Sequence changes at the interface between a three-helix-face minibinder and a SnoaL-like polyketide cyclase

The target is a bacterial SnoaL-like polyketide cyclase, a member of a family that includes enzymes closing rings in polyketide synthesis.

Target sequence: MSNANNAAFVTPWKDLWNGDLAMTDKIIAKDFVAHAAPLTGSGSDVIRGREALNGWVSGIRSVIPDLTFTVEVGPITDADHLVVRWRAQGTYRGGLPGTGPESVGRKVNFTGTDTLRVADGMLAEYWANADSLLFFQQLGIKQLQ

The starting design is a helical minibinder of 63 residues.

Starting sequence: SLLELIVEAFDEGNDEIAFLFVRAYMAQNGANFDEFKKDLKKVAGDDYESYEKAVEKLERQFQ

The predicted pose of the binder on its target:
Amino acid sequence: MSNANNAAFVTPWKDLWNGDLAMTDKIIAKDFVAHAAPLTGSGSDVIRGREALNGWVSGIRSVIPDLTFTVEVGPITDADHLVVRWRAQGTYRGGLPGTGPESVGRKVNFTGTDTLRVADGMLAEYWANADSLLFFQQLGIKQLQ
Amino acid sequence: SLLELIVEAFDEGNDEIAFLFVRAYMAQNGANFDEFKKDLKKVAGDDYESYEKAVEKLERQFQ
């Protein structure tokens, strides 16, 4: 099946990360796989399934409750993949491993790139990359850990 | 369940993902960390002992 309009996934994908967790049932495959890029530089791992994705999104939003994602570049599409460069802004409320109380209340404004694979009309796979160095610099962190 | 996902993150040694899932669990259930531990113990049963060190390490992030 051709999915020539894979670019249309960008808006609901952005809406999900901006807090619309109900979007997961609409656009995310049951066998979804995410290749997570940790913000704090501690380990990366594969996250599987809809519930895990919602947990990840809501977890991030619990430490940056006013987090807002916007699209800067893209979507760029090729075959069953799409790529989008985003910007994330918000106010850090603390709690991530490797950060301390001095980071609380600081503004963040950092970027990343999402690579997504579409299968059977749903988002099936996600490769996450975020500018963690910029994120840490904005939080006043001089050393990771 | 989210509790099962937390166990998986512990098994894989992914500290950030485990933390984020615990935050999500606590927010979803209106629970504090002690209540999370109680609920995790119910789900894990005898296997809870194998996660105790991971739970203790993570608990420091909620102090």

Its second helix does most of the work. There, Glu16 hydrogen-bonds through its side chain to the target loop at Leu39 and Thr40, Phe19 and Leu20 cover apolar ground between the target's Gly59 and Pro97, and Phe21 packs on Ala52, Gly55 and Trp56. The binder's first residues lie along the target's Glu51 and Ala52, and Gln61 in helix 4 touches Pro97. Structures and binding effects alike are computed from models, and no experiment has tested them. Each step below is compared with the baseline, the best design so far.

1. The swap is p.Phe19Asp, in helix 2. Phe19 packs on the target's Val63, Gly95, Leu96 and Pro97. The change is predicted to impair binding severely, and the baseline stands. The model finds no reliable placement for Asp19, so no new contacts can be read. A likely reason is that a small, charged side chain suits this apolar patch poorly.

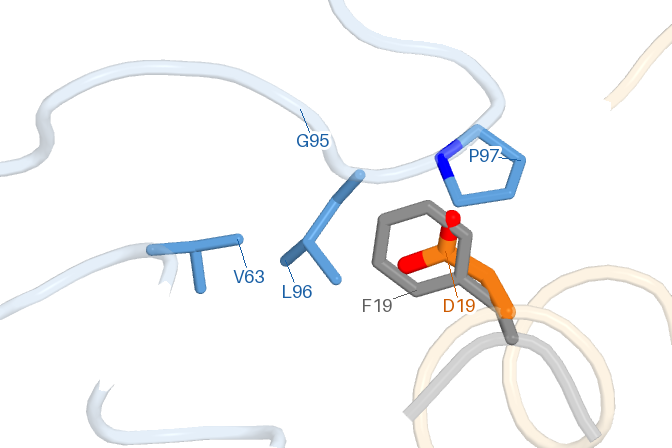
p.Phe19Asp with the target's Val63, Gly95, Leu96 and Pro97; old side chain gray, new one orange, target residues blue. Only one of the repeated predictions is pictured each time, with dashes for its possible hydrogen bonds; some don't hold up in repeat predictions, and the text doesn't count them.

2. The swap is p.Ala24Asn, also in helix 2, where Ala24 packs on the target's Gly55. The variant is expected to be a weaker binder and is set aside. Asn24 does gain hydrogen bonds to Ser58 and to the backbone of Gly55, and Ile17 now packs on Trp56. However, Leu2 loses its backbone hydrogen bond to Glu51, and Phe19 loses Val63. The larger side chain may disturb the close fit here.

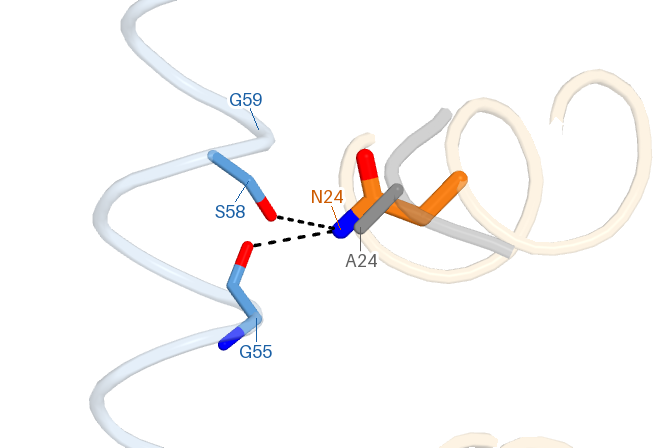
p.Ala24Asn with the target's Gly55, Ser58 and Gly59.

3. Three swaps come together: p.Ser1Lys, p.Glu16His and p.Leu20Phe. Ser1 hydrogen-bonds to Glu51 through its backbone, Glu16 packs on Pro38 and Leu39 and hydrogen-bonds to Leu39 and Thr40, and Leu20 packs on Gly59 and Ile60. The modelled interface deteriorates sharply, so the baseline is unchanged. None of the new residues has a dependable position. Losing the negative charge of Glu16 may contribute, but the three effects cannot be separated.

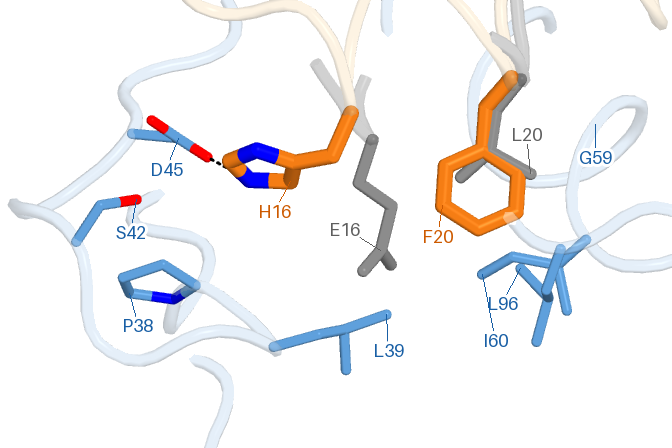
p.Glu16His and p.Leu20Phe with the target's Pro38, Leu39, Ser42, Asp45, Gly59, Ile60 and Leu96.

4. The swap is p.Ile17Met, in helix 2. Ile17 makes only slight contact with the target's Ile47 and Trp56. Binding is predicted to improve greatly, and Met17 is carried forward. The new side chain packs firmly on both residues. Methionine is longer and more flexible than isoleucine while still apolar, which probably lets it fill the space better.

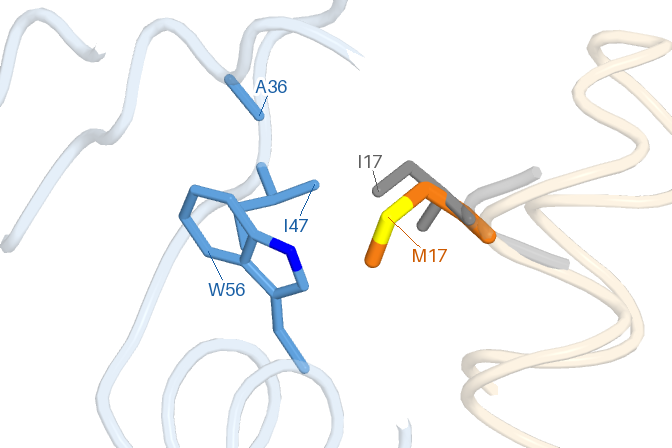
p.Ile17Met with the target's Ala36, Ile47 and Trp56.

5. This step combines p.Leu2Met, p.Phe19Leu and p.Leu20Phe. Leu2 holds Glu51 by a backbone hydrogen bond, Phe19 covers Val63, Gly95, Leu96 and Pro97, and Leu20 packs on Gly59 and Ile60. The result is expected to be a weaker binder, and the baseline is kept. Phe20 adds Trp56 and Leu96, and Met2 packs on Glu51, but Leu19 keeps only Leu96 and Pro97, and Ser1 loses its backbone bond to Glu51. The smaller, non-aromatic residue at 19 may cost more than the others return, though the mixture leaves this open.

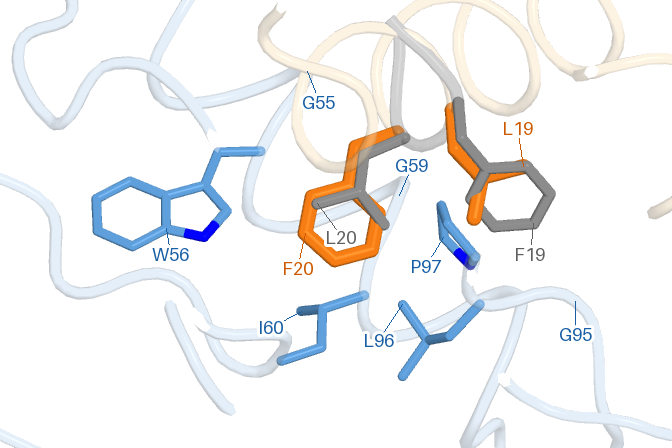
p.Leu20Phe and p.Phe19Leu with the target's Gly55, Trp56, Gly59, Ile60, Gly95, Leu96 and Pro97.

6. The swap is p.Leu20Trp. Leu20 packs on the target's Gly59 and Ile60. The modelled interface improves, and Trp20 joins the baseline. It reaches Trp56, Val63 and Leu96 as well as the two original residues, and Ala24 now packs on Ser58. Some contacts are lost: the backbone bond from Leu2 to Glu51, the bond from Glu16 to the backbone of Thr40, and the packing of Phe19 on Val63. A broad aromatic surface probably outweighs them.

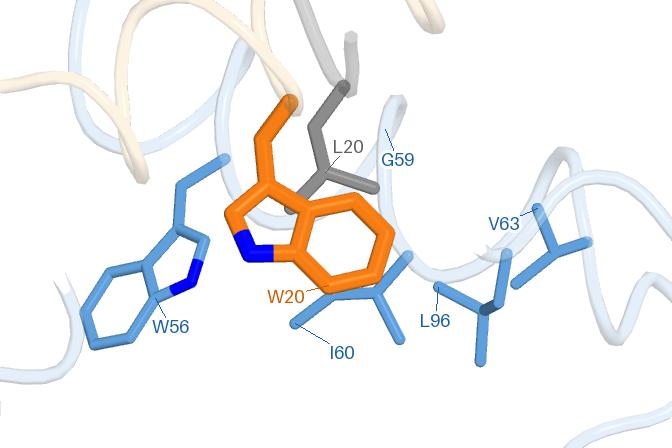
p.Leu20Trp with the target's Trp56, Gly59, Ile60, Val63 and Leu96.

7. The swaps are p.Ser1Asp, p.Arg23Lys and p.Ala27Ile. Ser1 bonds to Glu51 through its backbone, Arg23 packs on Gly59 and Gly95, and Ala27 only grazes Ser62. Together they are predicted to impair binding severely, and none is kept. Asp1 retains the backbone bond and Ile27 packs on Ser62, but Lys23 makes only light contacts and Ala24 loses Ser58. Asp1 also places a negative charge near the target's Glu51, a plausible but unproven source of harm.

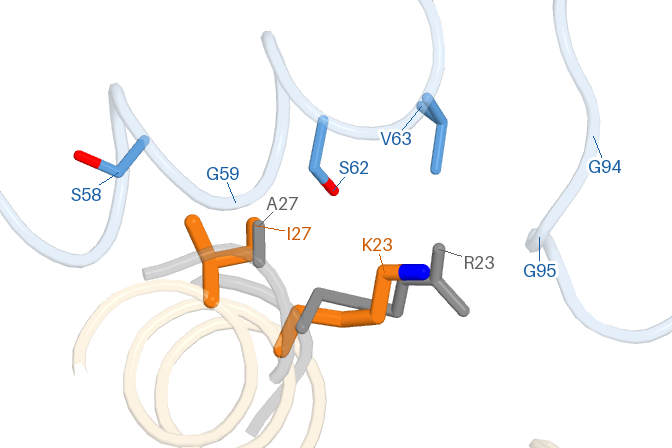
p.Arg23Lys and p.Ala27Ile with the target's Ser58, Gly59, Ser62, Val63, Gly94 and Gly95.

8. The swap is p.Arg23Leu, replacing a side chain that packs on the target's Gly59 and Gly95. It is expected to give a weaker binder, so Arg23 remains. Leu23 packs on Val63 instead, while Trp20 exchanges Val63 for Leu39. The shorter leucine seems unable to span the two glycines.

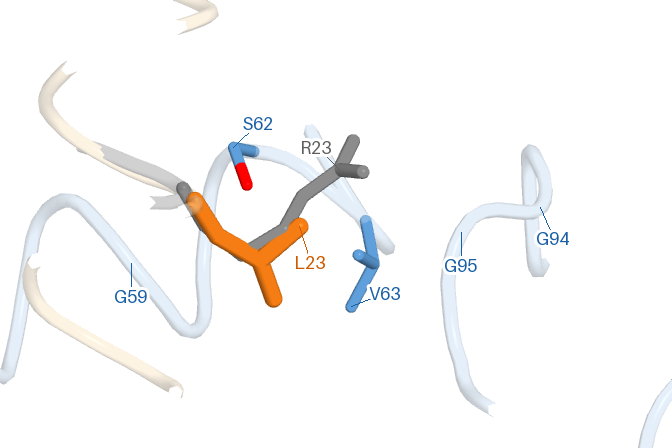
p.Arg23Leu with the target's Gly59, Ser62, Val63, Gly94 and Gly95.

9. Three swaps are made: p.Asn14Ala, p.Phe19Met and p.Arg23Glu. Asn14 lightly touches Ser44, Val46 and Ile47, Phe19 packs on Leu96 and Pro97, and Arg23 packs on Gly59 and Gly95. The combination is predicted to impair binding, and the baseline is retained. Ala14 packs on Asp45, Met19 keeps only Leu96, and Glu23 holds Gly59 and adds Val63 and Leu96 but gives up Gly95. New contacts from Glu16, Phe21 and Phe62 do not compensate. The loss of an aromatic ring at 19 is one possible cause among three.

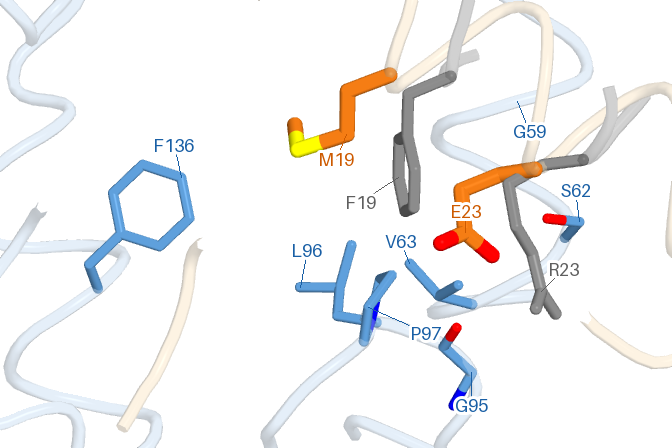
p.Arg23Glu and p.Phe19Met with the target's Gly59, Ser62, Val63, Gly95, Leu96, Pro97 and Phe136.

10. The swap is p.Phe21Tyr. Phe21 packs on the target's Ala52, Gly55 and Trp56. The modelled interface deteriorates, and Phe21 stays. Tyr21 still packs on Ala52 and Gly55 but no longer on Trp56. The added hydroxyl makes the ring more polar, which may weaken its fit in this largely apolar spot.

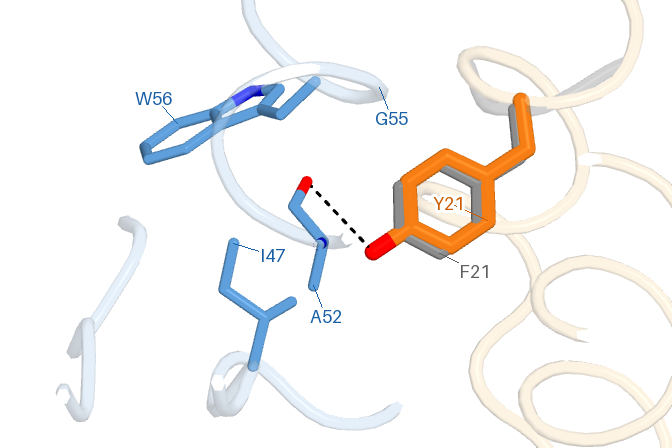
p.Phe21Tyr with the target's Ile47, Ala52, Gly55 and Trp56.

11. The swaps are p.Glu4Arg, p.Leu5Val and p.Phe21Tyr. Glu4 has no lasting target contact, Leu5 packs on Glu51 and Ala52, and Phe21 packs on Ala52, Gly55 and Trp56. Predicted binding is essentially unchanged, and the baseline is not replaced. Arg4 also finds no lasting partner, while Val5 and Tyr21 keep all the contacts of the residues they replace. Leu2 regains its backbone bond to Glu51, and Arg23 bonds to Ser62. The preserved packing probably explains the even result.

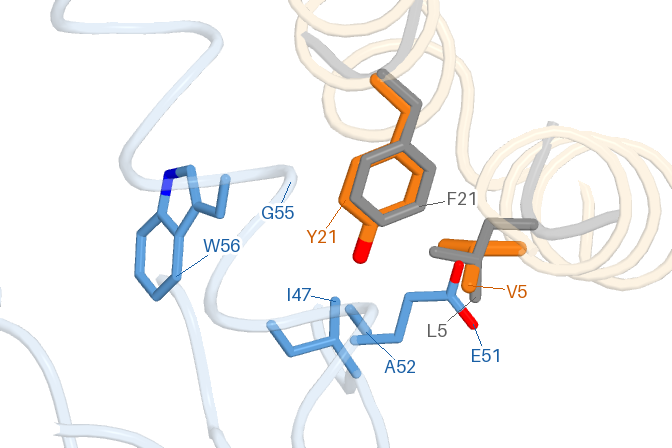
p.Phe21Tyr and p.Leu5Val with the target's Ile47, Glu51, Ala52, Gly55 and Trp56.

12. This step brings p.Glu16Val, p.Arg23Ile and p.Ala24Gln. Glu16 packs on Leu39, Arg23 on Gly59 and Gly95, and Ala24 on Gly55 and Ser58. The set is expected to be a far weaker binder, and all three are dropped. Val16 turns to Ile47, Ile23 to Leu96, and Gln24 keeps only Ser58. Trp20 and Gln61 lose Val63 and Pro97 respectively, though Trp20 gains Leu39 and Phe62 gains Pro97. Valine cannot supply the charge or hydrogen bonding of Glu16, but the blame cannot be divided.

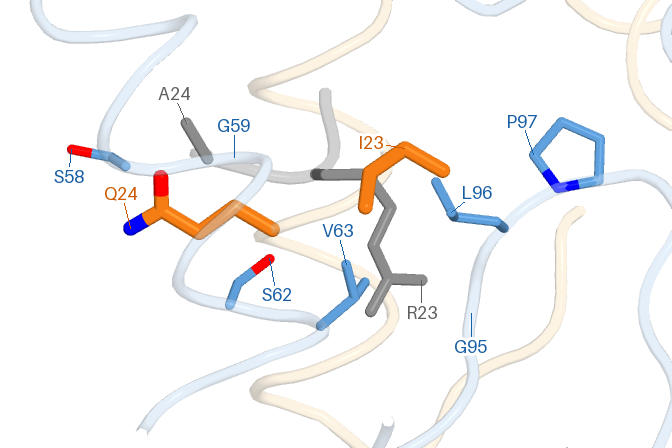
p.Arg23Ile and p.Ala24Gln with the target's Ser58, Gly59, Ser62, Val63, Gly95, Leu96 and Pro97.

13. The swap is p.Glu4Arg, in helix 1, where Glu4 has no lasting target contact. Binding is predicted to stay about level, so the baseline is left as it is. Arg4 forms a salt bridge with the target's Glu51, as opposite charges allow. Yet the gain does not show in the outcome, perhaps because freezing a long, flexible side chain offsets it.

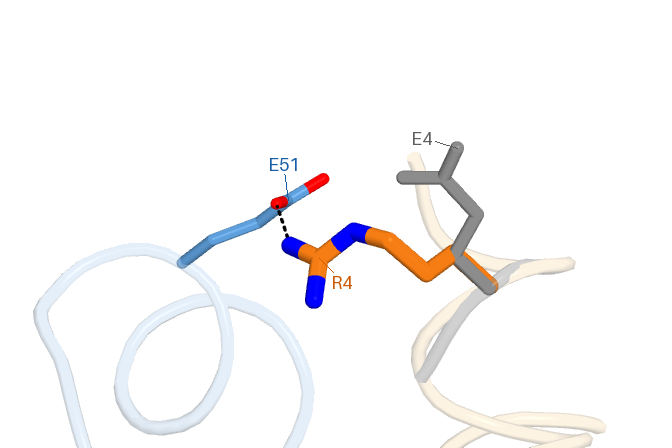
p.Glu4Arg with the target's Glu51.

14. The swaps are p.Leu5Glu, p.Glu16Asp and p.Arg23Lys. Leu5 packs on Glu51 and Ala52, Glu16 on Leu39, and Arg23 on Gly59 and Gly95. The modelled interface deteriorates, and the baseline is kept. Asp16 packs on Pro38 and Leu39 and bonds to the backbone of Leu39 and Thr40, but Lys23 has only light contacts. Leu2, Asn14 and Gln28 each gain a contact. Glu5 still packs on its neighbors, yet its negative charge sits close to that of Glu51, a likely though not isolated penalty.

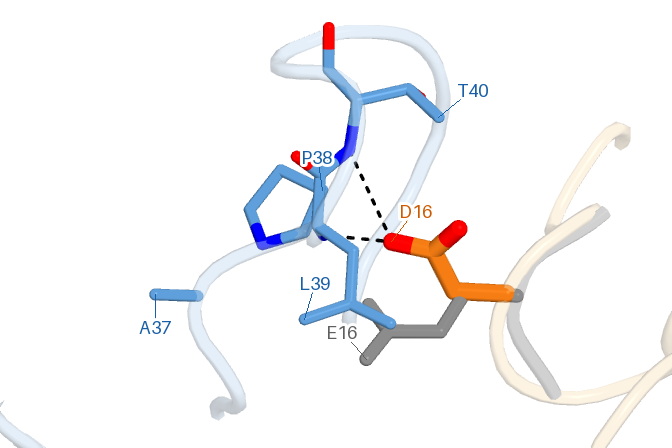
p.Glu16Asp with the target's Ala37, Pro38, Leu39 and Thr40.

15. Three swaps arrive together: p.Phe19Arg, p.Arg23Tyr and p.Ala24Gly. Phe19 packs on Leu96 and Pro97, Arg23 on Gly59 and Gly95, and Ala24 on Gly55 and Ser58. The trio is predicted to improve binding, and all three enter the baseline. Arg19 packs on Pro97 alone, and Gly24 touches its surroundings lightly. Tyr23 covers Gly59, Val63 and Gly95 and bonds to the backbone of Gly95, while Leu2 now packs on Glu51 and Gly55 and regains its backbone bond to Glu51. Tyrosine's mix of aromatic and polar character may help, but the credit is shared.

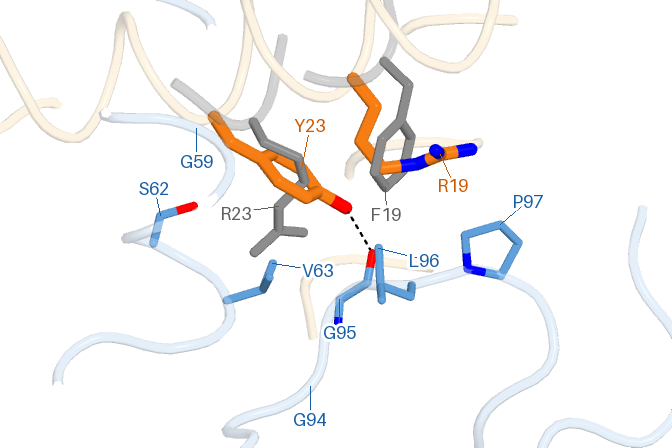
p.Arg23Tyr and p.Phe19Arg with the target's Gly59, Ser62, Val63, Gly94, Gly95, Leu96 and Pro97.

16. The swap is p.Arg19Lys, which keeps the positive charge. Arg19 packs on the target's Pro97. The variant is expected to be a much weaker binder, and Arg19 stays. Lys19 packs on Pro97 too, so the contacts do not explain the size of the drop. Charge alone is evidently not what the model rewards here.

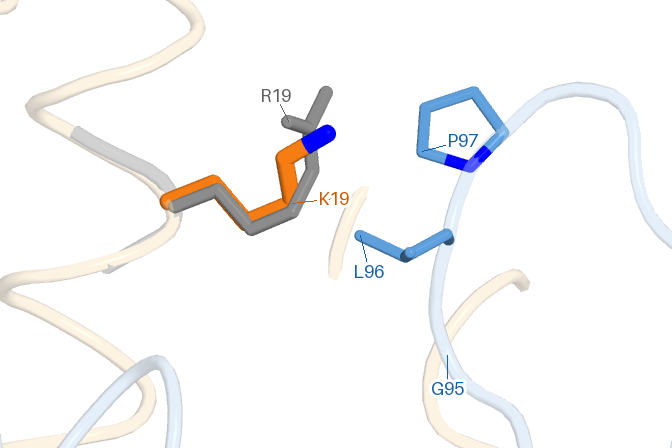
p.Arg19Lys with the target's Gly95, Leu96 and Pro97.

17. The swaps are p.Glu4Arg, p.Leu5Val and p.Ala27Lys. Glu4 has no lasting contact, Leu5 packs on Glu51 and Ala52, and Ala27 only brushes Ser58. Predicted binding barely moves, and the baseline holds. Arg4 remains without a partner, and Val5 keeps Ala52 only. Lys27 packs on Ser58, Arg61 and Ser62, and Gln28 also gains Ser58, but Leu2 loses its packing on Glu51. The like charges of Lys27 and the target's Arg61 may cancel part of the gain.

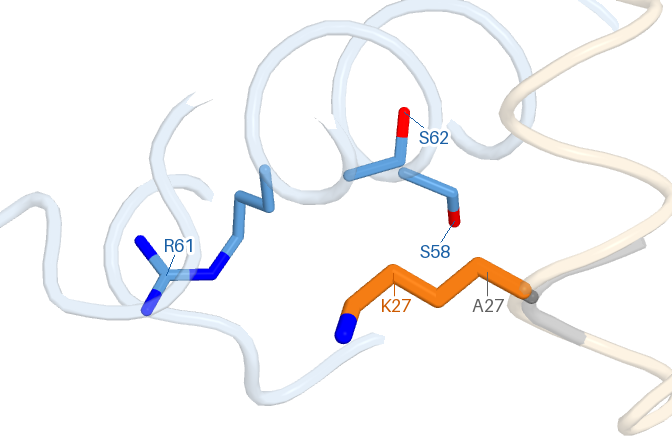
p.Ala27Lys with the target's Ser58, Arg61 and Ser62.

18. The swap is p.Gly24Ala, at a position that lightly touches the target's Gly55, Ser58 and Gly59. It is predicted to impair binding severely, and Gly24 is kept. Ala24 packs on Gly55 and Ser58, but Leu2 loses its packing on Glu51 and Gly55, and Asn14 loses its hydrogen bond to the backbone of Ser44. Even one extra methyl group may be too bulky for the close approach of this helix.

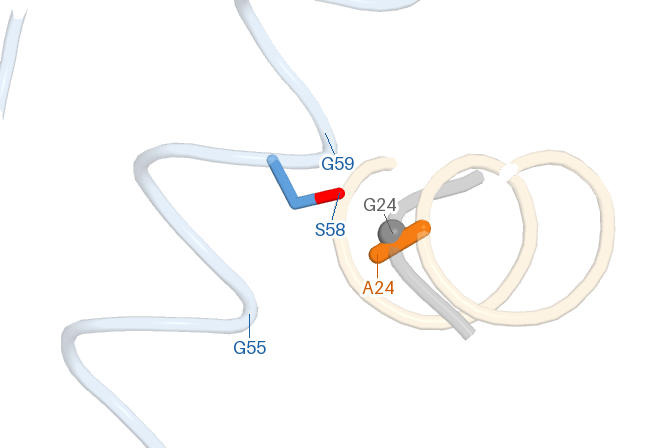
p.Gly24Ala with the target's Gly55, Ser58 and Gly59.

19. The swaps are p.Leu5Val, p.Phe21Tyr and p.Val22Ile. Leu5 packs on Glu51 and Ala52, Phe21 on Ala52, Gly55 and Trp56, and Val22 has no lasting contact. The modelled interface is practically unchanged, and the baseline stays. Val5 keeps Ala52, Tyr21 keeps all three of its contacts, and Ile22 still meets nothing steadily. Leu2 loses its packing on Glu51. These are close changes in size and shape, which fits the flat result.

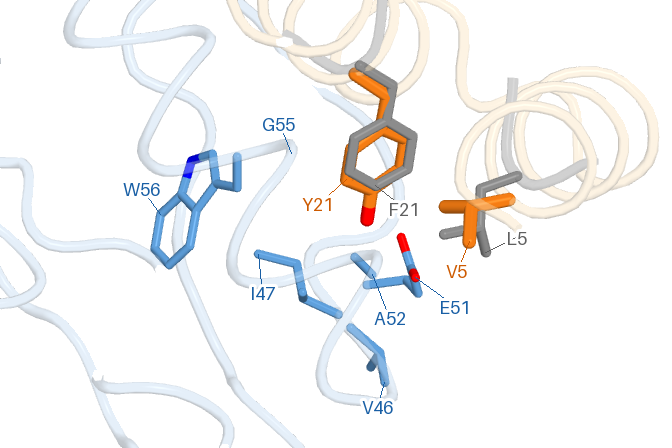
p.Phe21Tyr and p.Leu5Val with the target's Val46, Ile47, Glu51, Ala52, Gly55 and Trp56.

The best design overall is therefore the baseline from step 15, carrying p.Ile17Met, p.Phe19Arg, p.Leu20Trp, p.Arg23Tyr and p.Ala24Gly. It is predicted to bind far more strongly than the starting design.

Final sequence: SLLELIVEAFDEGNDEMARWFVYGYMAQNGANFDEFKKDLKKVAGDDYESYEKAVEKLERQFQ

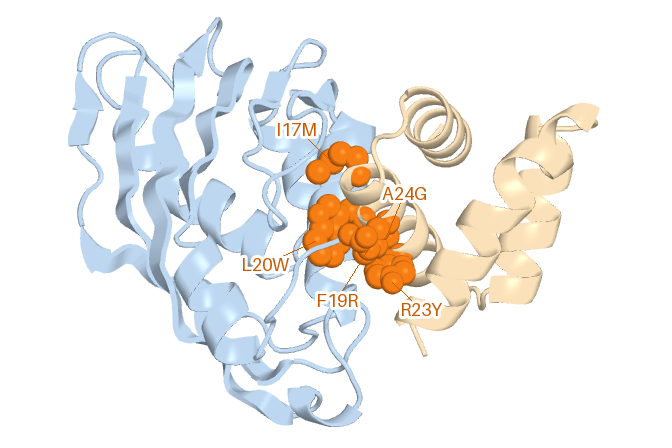
The whole final complex, target pale blue and binder pale orange, with the side chains that differ from the start as orange spheres.

What this target wants from a binder, so far as the predictions show, is a closely seated second helix. They favor a long, flexible apolar residue at 17, against Ile47 and Trp56, and a broad aromatic one at 20, where tryptophan spans Trp56 to Leu96. Position 21 suits an aromatic ring on Ala52, Gly55 and Trp56: phenylalanine is the safer choice, since tyrosine is worse alone but neutral in two combinations.

At 23, tyrosine is favored within its trio. It keeps Gly95 in firm contact, which every other replacement tried there gives up. At 24, the predictions favor glycine in the final setting, and larger residues are best avoided. At 19, arginine is preferred to lysine and aspartate is to be avoided, but whether arginine itself beats phenylalanine is not isolated. Glutamate at 16 is worth keeping for the Leu39 and Thr40 loop, although its replacements were tried only in company.

Near Glu51, added negative charge is a reasonable thing to avoid, again on mixed evidence, while a positive charge at 4 brings no predicted gain. Valine at 5 appears tolerated. The broader lesson is that a new contact helps only if the helix keeps its fit elsewhere.